User: Which surface does this minibinder cover on its target, a two-component response regulator from Sporocytophaga?

Target: MEKFKSILLIEDDDICNFITTKFFSRYQISEQLHSVKDGEQALDFLRSQNDKPSFPQIILLDLFMPIMDGFEFLEEFNQIKGSLCQSPEIIVLTVTTRNKDLERAKNLGVKTILHKPFNHSYIVHLKTLIPKTNN

Starting binder: SPNMTPEERQAEVQRKTNLVELGGASGKAQSEEFARKSTGEAKRTFEMLAQQFDDLGKDMAAARVTQARYDAFAAEFRRIIDGFIDALP

Co-folded model of the target and the binder:
């Protein structure tokens, strides 16, 4: 079964983190799942894993977090992404339905926004993004 | 930082309060999703958990309940969800 090599979950809420992680484990979507609780930890992870096999192919990002929120993370990520050896796909997973928040995320380069609660259809969608090996 | 201005400190307090309420709303929404996909006693259980998330999220934000009480509730919820997800086809 094809799966991602690495996914990074940026989520401060322990219950949401548990649910998302449990779905990922149940459906074997990734070899590695890494989790951090704010945008600063996420940037540190990306810099430390640059050009390594554990560098995430997918980043699941919550917009509302302590210390450095998802919008602040996106701003900093956009400044450093040219120096990264890989271009991860950033997917927002959030509770907000406010158009100004969604537009702000889109203006910062997010193409896919998923709304909580997490559900099985999101697993189906993520599987369509798994790189094909042509073997 | 230990050198936060009073304005920065108040903004961080408000951010934390908002995050607590959003956590309750998210748990409520997730419990409602599981209730929709359940029948009988399991459905009633998730409907009750949805209400409890809403109430506890607000009570935590208002400091009417302790973190320890919220953590105990969250642990029970995780146990229930673990079993539910494991039983999915």
């Amino acid at each position: 079964m094809e799966k991602f090599k690495s996914i990074l979950l940026i989520e401060d809420d322990d219950i949401c983190n548990f649910i998302t992680t449990k779905f990922f484990s149940r459906y074997q979507i990734s070899e590695q799942l890494h989790s951090v609780k704010d945008g600063e930890q996420a940037l540190d992870f990306l810099r430390s894993q640059n050009d390594k096999p554990s560098f995430p192919q997918i980043i699941l990002l919550d917009l509302f977090m302590p210390i450095m929120d998802g919008f602040e993370f996106l701003e900093e990520f956009n400044q450093i992404k040219g120096s990264l050896c890989q271009s991860p796909e950033i997917i927002v997973l959030t509770v907000t339905t406010r158009n100004k928040d969604l537009e702000r995320a889109k203006n910062l380069g997010v193409k896919t926004i998923l709304h909580k609660p997490f559900n099985h259809s999101y697993i189906v969608h993520l599987k369509t993004l798994i790189p094909k090996t042509n073997n | 930082s230990p050198n936060m201005t009073p304005e920065e400190r108040q903004a961080e307090v408000q951010r934390k309060t908002n995050l607590v309420e959003l956590g309750g709303a998210s748990g409520k929404a997730q419990s409602e999703e599981f209730a929709r996909k359940s029948t009988g006693e399991a459905k009633r259980t998730f409907e009750m958990l949805a209400q409890q998330f809403d109430d506890l999220g607000k009570d935590m934000a208002a400091a009417r309940v302790t973190q320890a009480r919220y953590d105990a509730f969250a642990a029970e919820f995780r146990r229930i969800i673990d079993g539910f997800i494991d039983a999915l086809p």

Expert: It covers a helical face carrying the target's Ile15, Phe18, Ile19 and Phe23, bordered by Lys22 and Arg26. The binder's third helix lies along this face, while its first helix also reaches the target loops around Phe64 and Pro117. All structures and outcomes here are computed predictions, not experimental measurements.

User: Is the binder substitution Tyr70Glu better, worse or a tie?

Expert: Better, by prediction, so it becomes the reference, the design that new candidates build on and are compared with. Tyr70, in helix 3, only grazes target Ile15, and glutamate makes no lasting contact, but the binder shifts. Its Arg15 trades target Met65 and Glu72 for a salt bridge with Asp12, and its Leu19 leaves Phe64 for Asp13 and Cys16. The benefit may come from this repositioning.

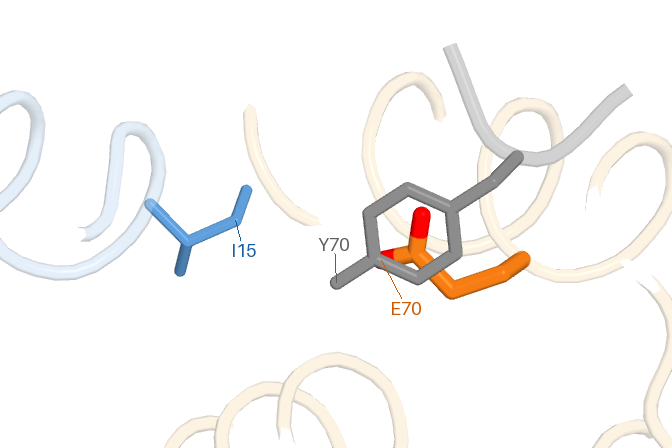
Tyr70Glu near target Ile15, with the old side chain gray, the new one orange and the target's residues blue. Here and below, any dashes link polar atoms that lie close in one sampled model; the description keeps to bonds found in a majority of the models.

User: Is Gln30His likely to hurt the interaction?

Expert: Yes, it is predicted to hurt badly. In the shifted pose, Gln30 of helix 1 rests against target Asn119 and hydrogen-bonds to the backbone of His120. Histidine keeps only the packing, perhaps because its rigid ring cannot position a polar atom suitably.

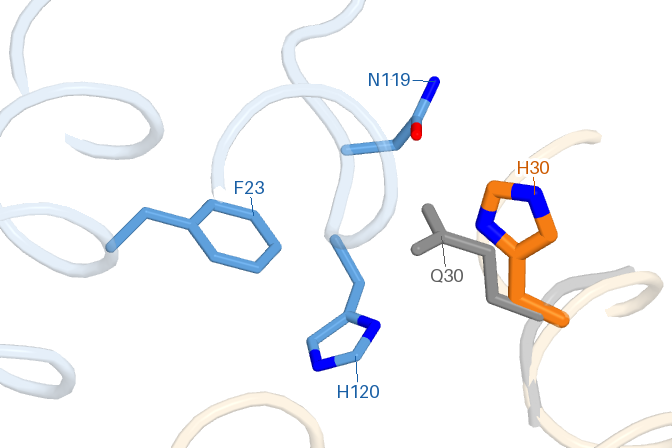
Gln30His with target Phe23, Asn119 and His120.

User: Characterise the outcome of Leu88Met.

Expert: Modelled binding is greatly impaired. In the binder's tail, both residues touch target Phe23, Tyr27 and His120 and make a backbone hydrogen bond to Arg26. Neighbouring Pro89 loses its backbone bond to Tyr27, though that may not explain so large a drop.

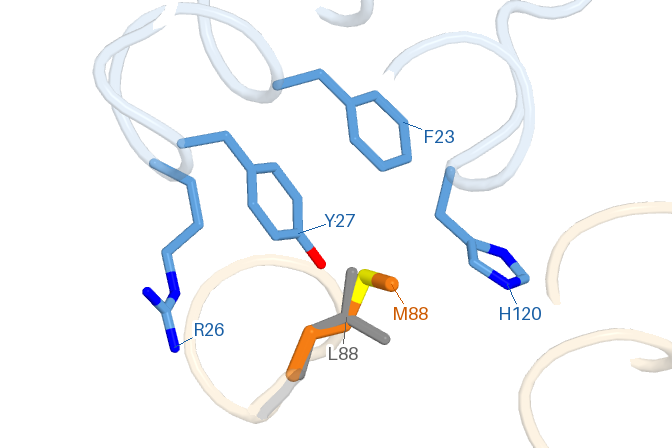
Leu88Met with target Phe23, Arg26, Tyr27 and His120.

User: Give me a call on Gly23Trp: keep, cut or indifferent?

Expert: Cut; predicted binding worsens sharply. Glycine in helix 1 just brushes target Pro117. Tryptophan lies against Ile19 and Pro117, but binder Leu19 loses target Cys16, suggesting that the bulky ring props the helix away.

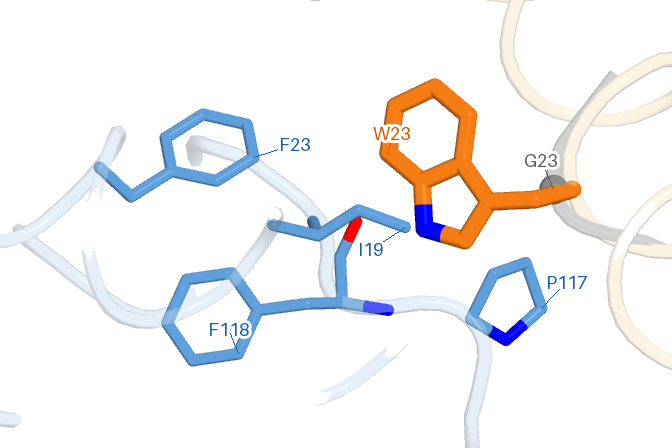
Gly23Trp with target Ile19, Phe23, Pro117 and Phe118.

User: What does Pro89Trp do to the strength of the complex?

Expert: It is expected to weaken it greatly. The binder's last residue gives up its backbone hydrogen bond to target Tyr27, and tryptophan only skims Arg26 and Tyr27. New packing between binder Phe84 and target Phe23 apparently cannot compensate.

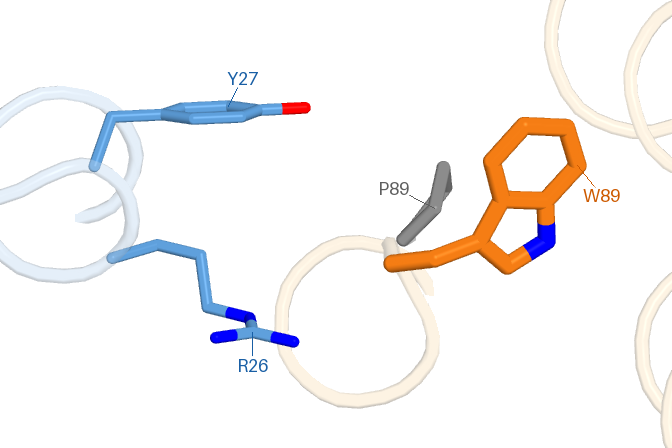
Pro89Trp beside target Arg26 and Tyr27.

User: Could Arg15His give the binder a tighter hold?

Expert: No, a much looser one is predicted. Arg15, in helix 1, forms a salt bridge with target Asp12, which a shorter, mostly neutral histidine would struggle to replace. That remains an inference, since this candidate cannot be placed reliably on the target.

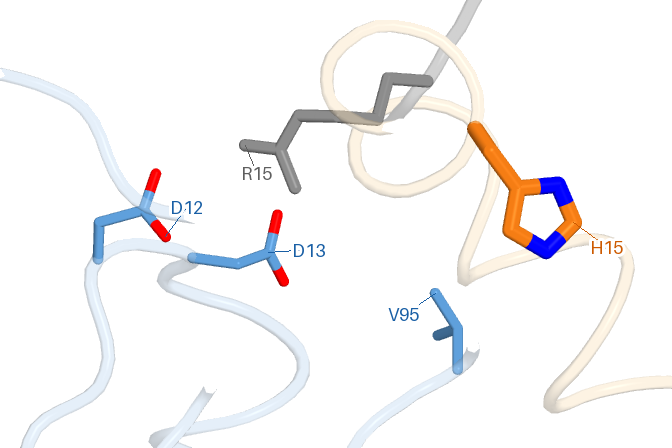
Arg15His with target Asp12, Asp13 and Val95.

User: How would you tag Arg15Lys: better, worse or tie?

Expert: Far worse, as computed. Lysine retains the salt bridge with target Asp12, so the contacts do not explain the loss. Positive charge alone seems insufficient; arginine's reach and broad hydrogen-bonding group may matter.

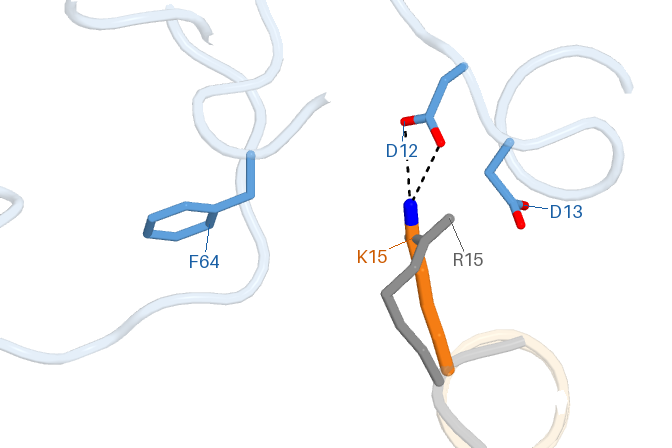
Arg15Lys with target Asp12, Asp13 and Phe64.

User: Are Val20Trp, Phe84Val and Leu88Met together likely to hurt?

Expert: Yes, severely, according to the prediction. In the reference, Val20 and Phe84 lightly touch target Ile15 and Phe23 respectively, while Leu88 nestles against Phe23, Tyr27 and His120. The candidate has no dependable pose. Leu88Met is damaging alone, so the other two cannot be judged.

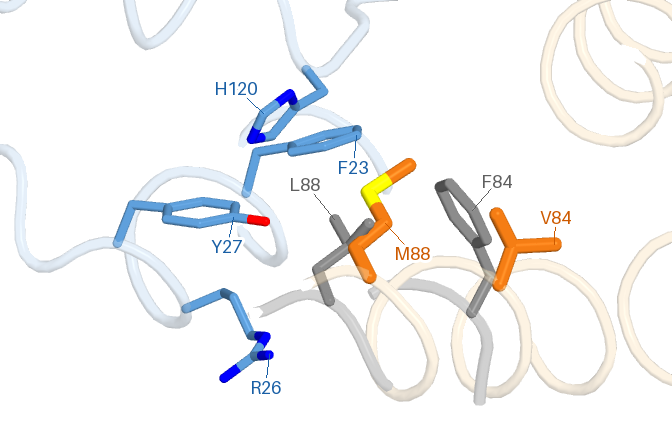
Leu88Met and Phe84Val with target Phe23, Arg26, Tyr27 and His120.

User: How would you characterise Leu22Arg?

Expert: Impaired binding is predicted. Leu22, in helix 1, sits against target Lys116 and Pro117, whereas arginine hardly reaches Val95 and Pro117. Binder Arg15 also loses target Asp12, and Leu19 loses Cys16. A positive charge near Lys116 may unsettle this stretch of helix.

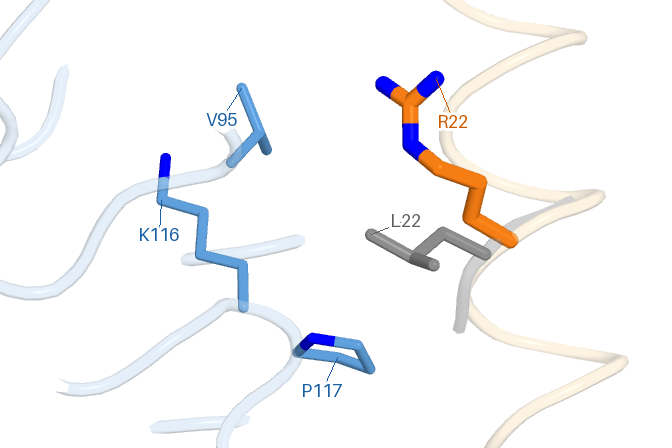
Leu22Arg with target Val95, Lys116 and Pro117.

User: Keep, cut or indifferent on Phe34Leu with Ile85Leu and Pro89Ala?

Expert: Cut; computed binding is far worse. In the reference, Phe34 meets target His120, Ile85 lies against Lys22, Phe23 and Arg26, and the backbones of Ile85 and Pro89 bond to Arg26 and Tyr27 respectively. No trustworthy arrangement emerges afterwards, and no single substitution can be blamed.

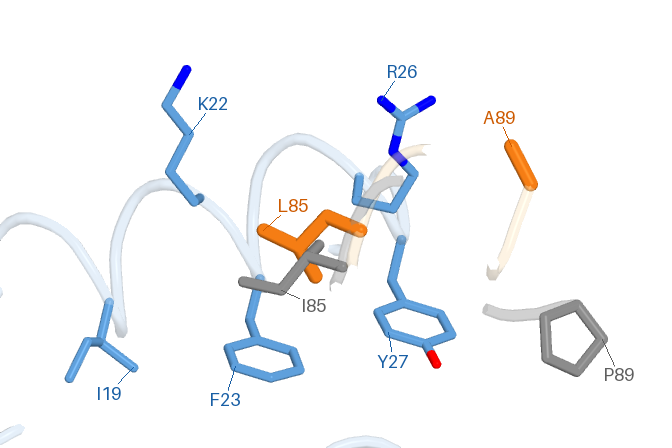
Ile85Leu and Pro89Ala with target Lys22, Phe23, Arg26 and Tyr27.

User: How does Val20Leu affect the strength of the complex?

Expert: It strengthens the modelled complex and is carried into the reference. Valine in helix 1 scarcely reaches target Ile15, while leucine, one carbon longer, packs against it. That hydrophobic contact seems to outweigh binder Leu22 losing target Lys116.

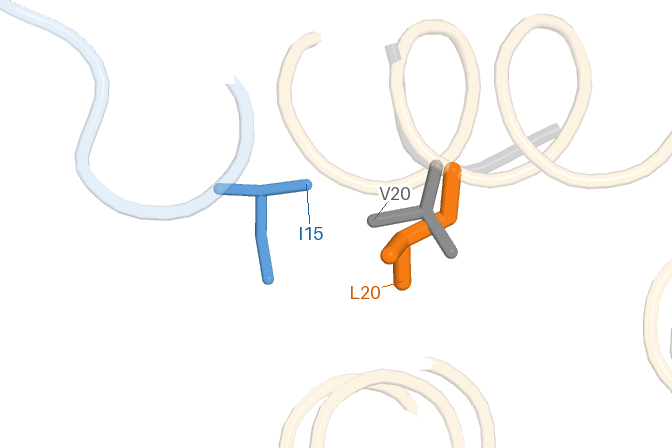
Val20Leu beside target Ile15.

User: Could Arg64Pro tighten the hold?

Expert: No, the predicted hold stays similar, and the reference keeps arginine. Neither residue has a persistent target contact from this binder loop, which apparently tolerates proline's restricted backbone.

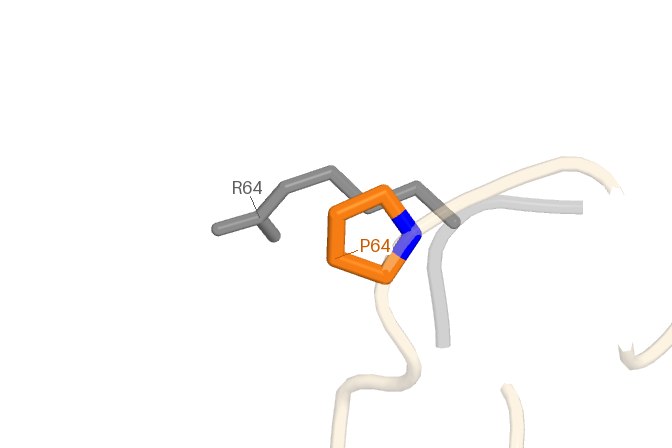
Arg64Pro, with no target residue close enough to draw.

User: Tag the candidate with Glu21Gln, Gln30Glu and Ile81Phe: better, worse or tie?

Expert: Far better in the prediction, and all three enter the reference. Position 21 makes no steady contact either way, and Glu30 preserves glutamine's contacts with target Asn119 and His120. In helix 3, Ile81 touches only target Phe18, whereas phenylalanine spans Phe18, Ile19, Lys22 and Phe23. Binder Phe77 gains target Phe18 and Phe84 gains Phe23, although Pro89 loses its bond to Tyr27. Fuller coverage of the hydrophobic face is a plausible cause, but Ile81Phe is not isolated here.

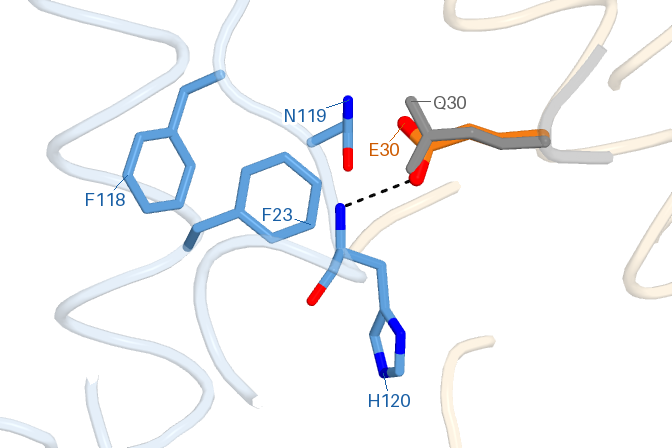
Gln30Glu with target Phe23, Phe118, Asn119 and His120.

User: Would Leu22Met hurt the interaction?

Expert: No, it is expected to stay about the same, so leucine remains. Leucine now touches only target Pro117; methionine adds Val95 and Lys116 without evident benefit. More contact does not guarantee a better design.

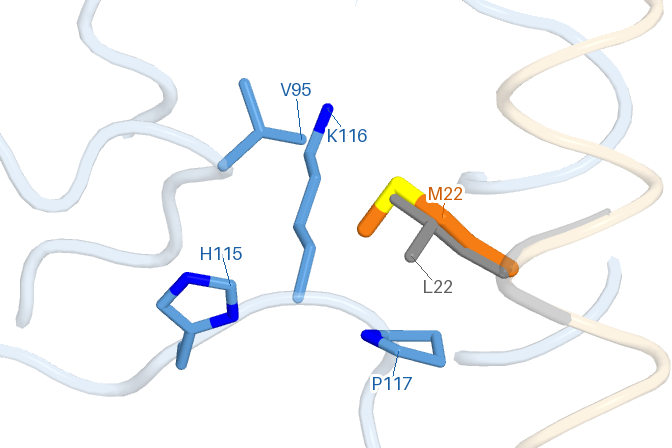
Leu22Met with target Val95, His115, Lys116 and Pro117.

User: Characterise the reversal Glu30Gln.

Expert: Predicted binding is essentially unchanged, and Glu30 stays. Both side chains meet target Asn119 and hydrogen-bond to the His120 backbone, so shape seems more important than charge. This also suggests that Gln30Glu contributes little to the earlier combined gain.

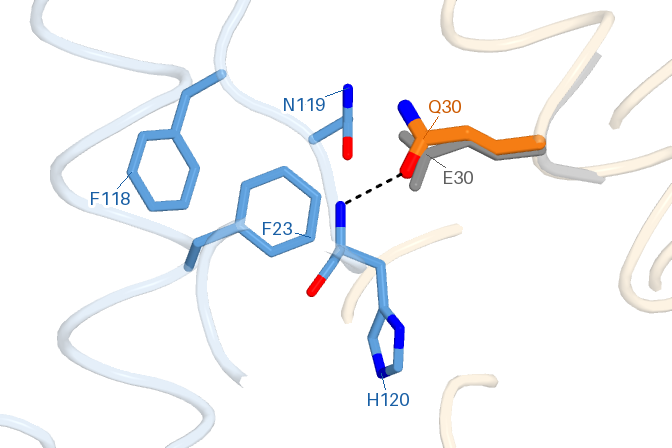
Glu30Gln with target Phe23, Phe118, Asn119 and His120.

User: What is the call on Glu30Asp, Phe77Ala and Phe81His together?

Expert: Cut; modelled binding falls steeply, with no reliable pose. Aspartate may be too short for Glu30's bond to target His120. Alanine removes the ring covering target Ile15, Phe18 and Ile19, and histidine makes position 81 more polar. Any of these could contribute.

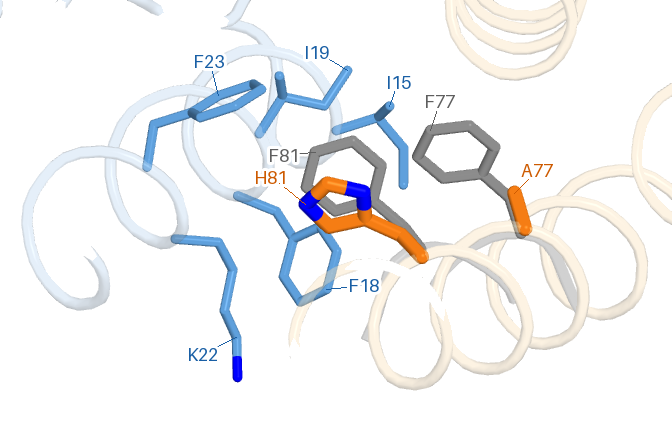
Phe81His and Phe77Ala laid onto the reference pose, with target Ile15, Phe18, Ile19, Lys22 and Phe23.

User: What does Ser26Met do to the complex's strength?

Expert: Nothing notable is predicted, so serine stays. From helix 1, it already touches target Pro117. Methionine adds Asn119, and binder Glu30 gains packing against His120, but these additions seem to count for little.

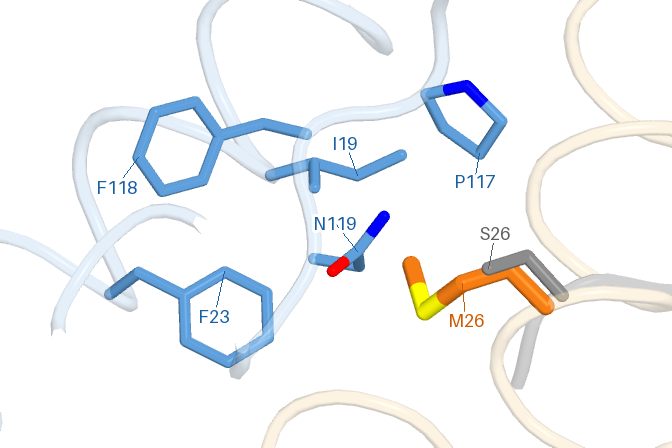
Ser26Met with target Ile19, Phe23, Pro117 and Asn119.

User: Could Leu20Gln, Glu30His and Phe81Leu give a tighter hold?

Expert: No, the expected hold is far looser, and the binder's placement becomes uncertain. Glutamine puts a polar group where Leu20 meets target Ile15, and leucine offers less surface than Phe81 spreads over the target helix. Histidine at 30 already fares poorly alone, missing the bond to target His120, but the three effects cannot be separated.

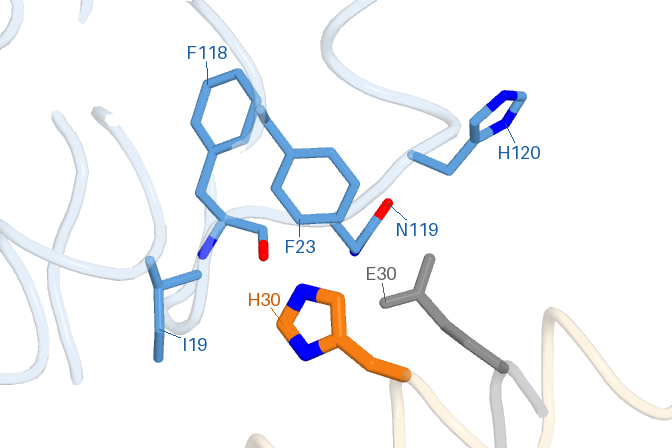
Glu30His laid onto the reference pose, with target Phe118, Asn119 and His120.

User: Which design is best overall?

Expert: The one carrying Val20Leu, Glu21Gln, Gln30Glu, Tyr70Glu and Ile81Phe. It is predicted to bind far better than the start, with a confidently modelled interface.

Its sequence: SPNMTPEERQAEVQRKTNLLQLGGASGKAESEEFARKSTGEAKRTFEMLAQQFDDLGKDMAAARVTQAREDAFAAEFRRIFDGFIDALP

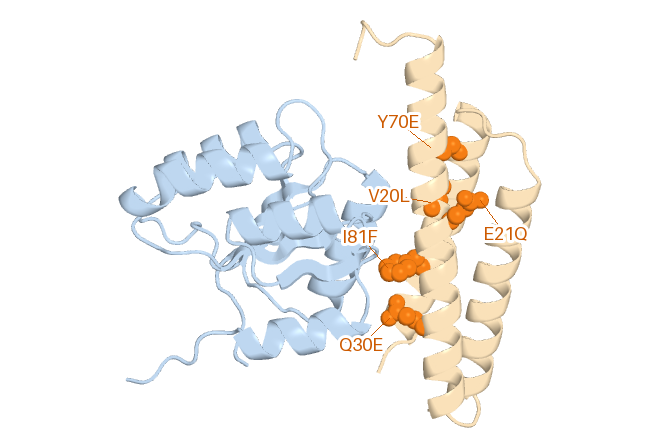
The final complex, with the target pale blue, the binder pale orange and side chains that differ from the start as orange spheres.

User: What does this target want from a binder?

Expert: The predictions favor broad hydrophobic coverage of target Ile15, Phe18, Ile19 and Phe23, supplied by the binder's aromatic Phe77, Phe81 and Phe84 and its aliphatic Leu20, Ile85 and Leu88. Alongside, binder Leu19 rests on target Asp13 and Cys16, Phe34 on His120, and leucine or methionine at 22 on Pro117.

Around that patch, they favor specific polar partners: arginine at binder position 15 for target Asp12, and glutamate or glutamine at 30 for the His120 backbone. Binder Asp82 pairs with target Lys22, and the tail's backbone bonds to Arg26. Glutamate is preferred to tyrosine at binder position 70, apparently through its effect on the pose.

In the binder, the predictions argue against tryptophan at 23 or 89, arginine at 22, histidine at 15 or 30, and even the conservative-looking Arg15Lys and Leu88Met. Extra bulk looks most useful where it reaches the target's hydrophobic helix without dislodging the main contacts around it.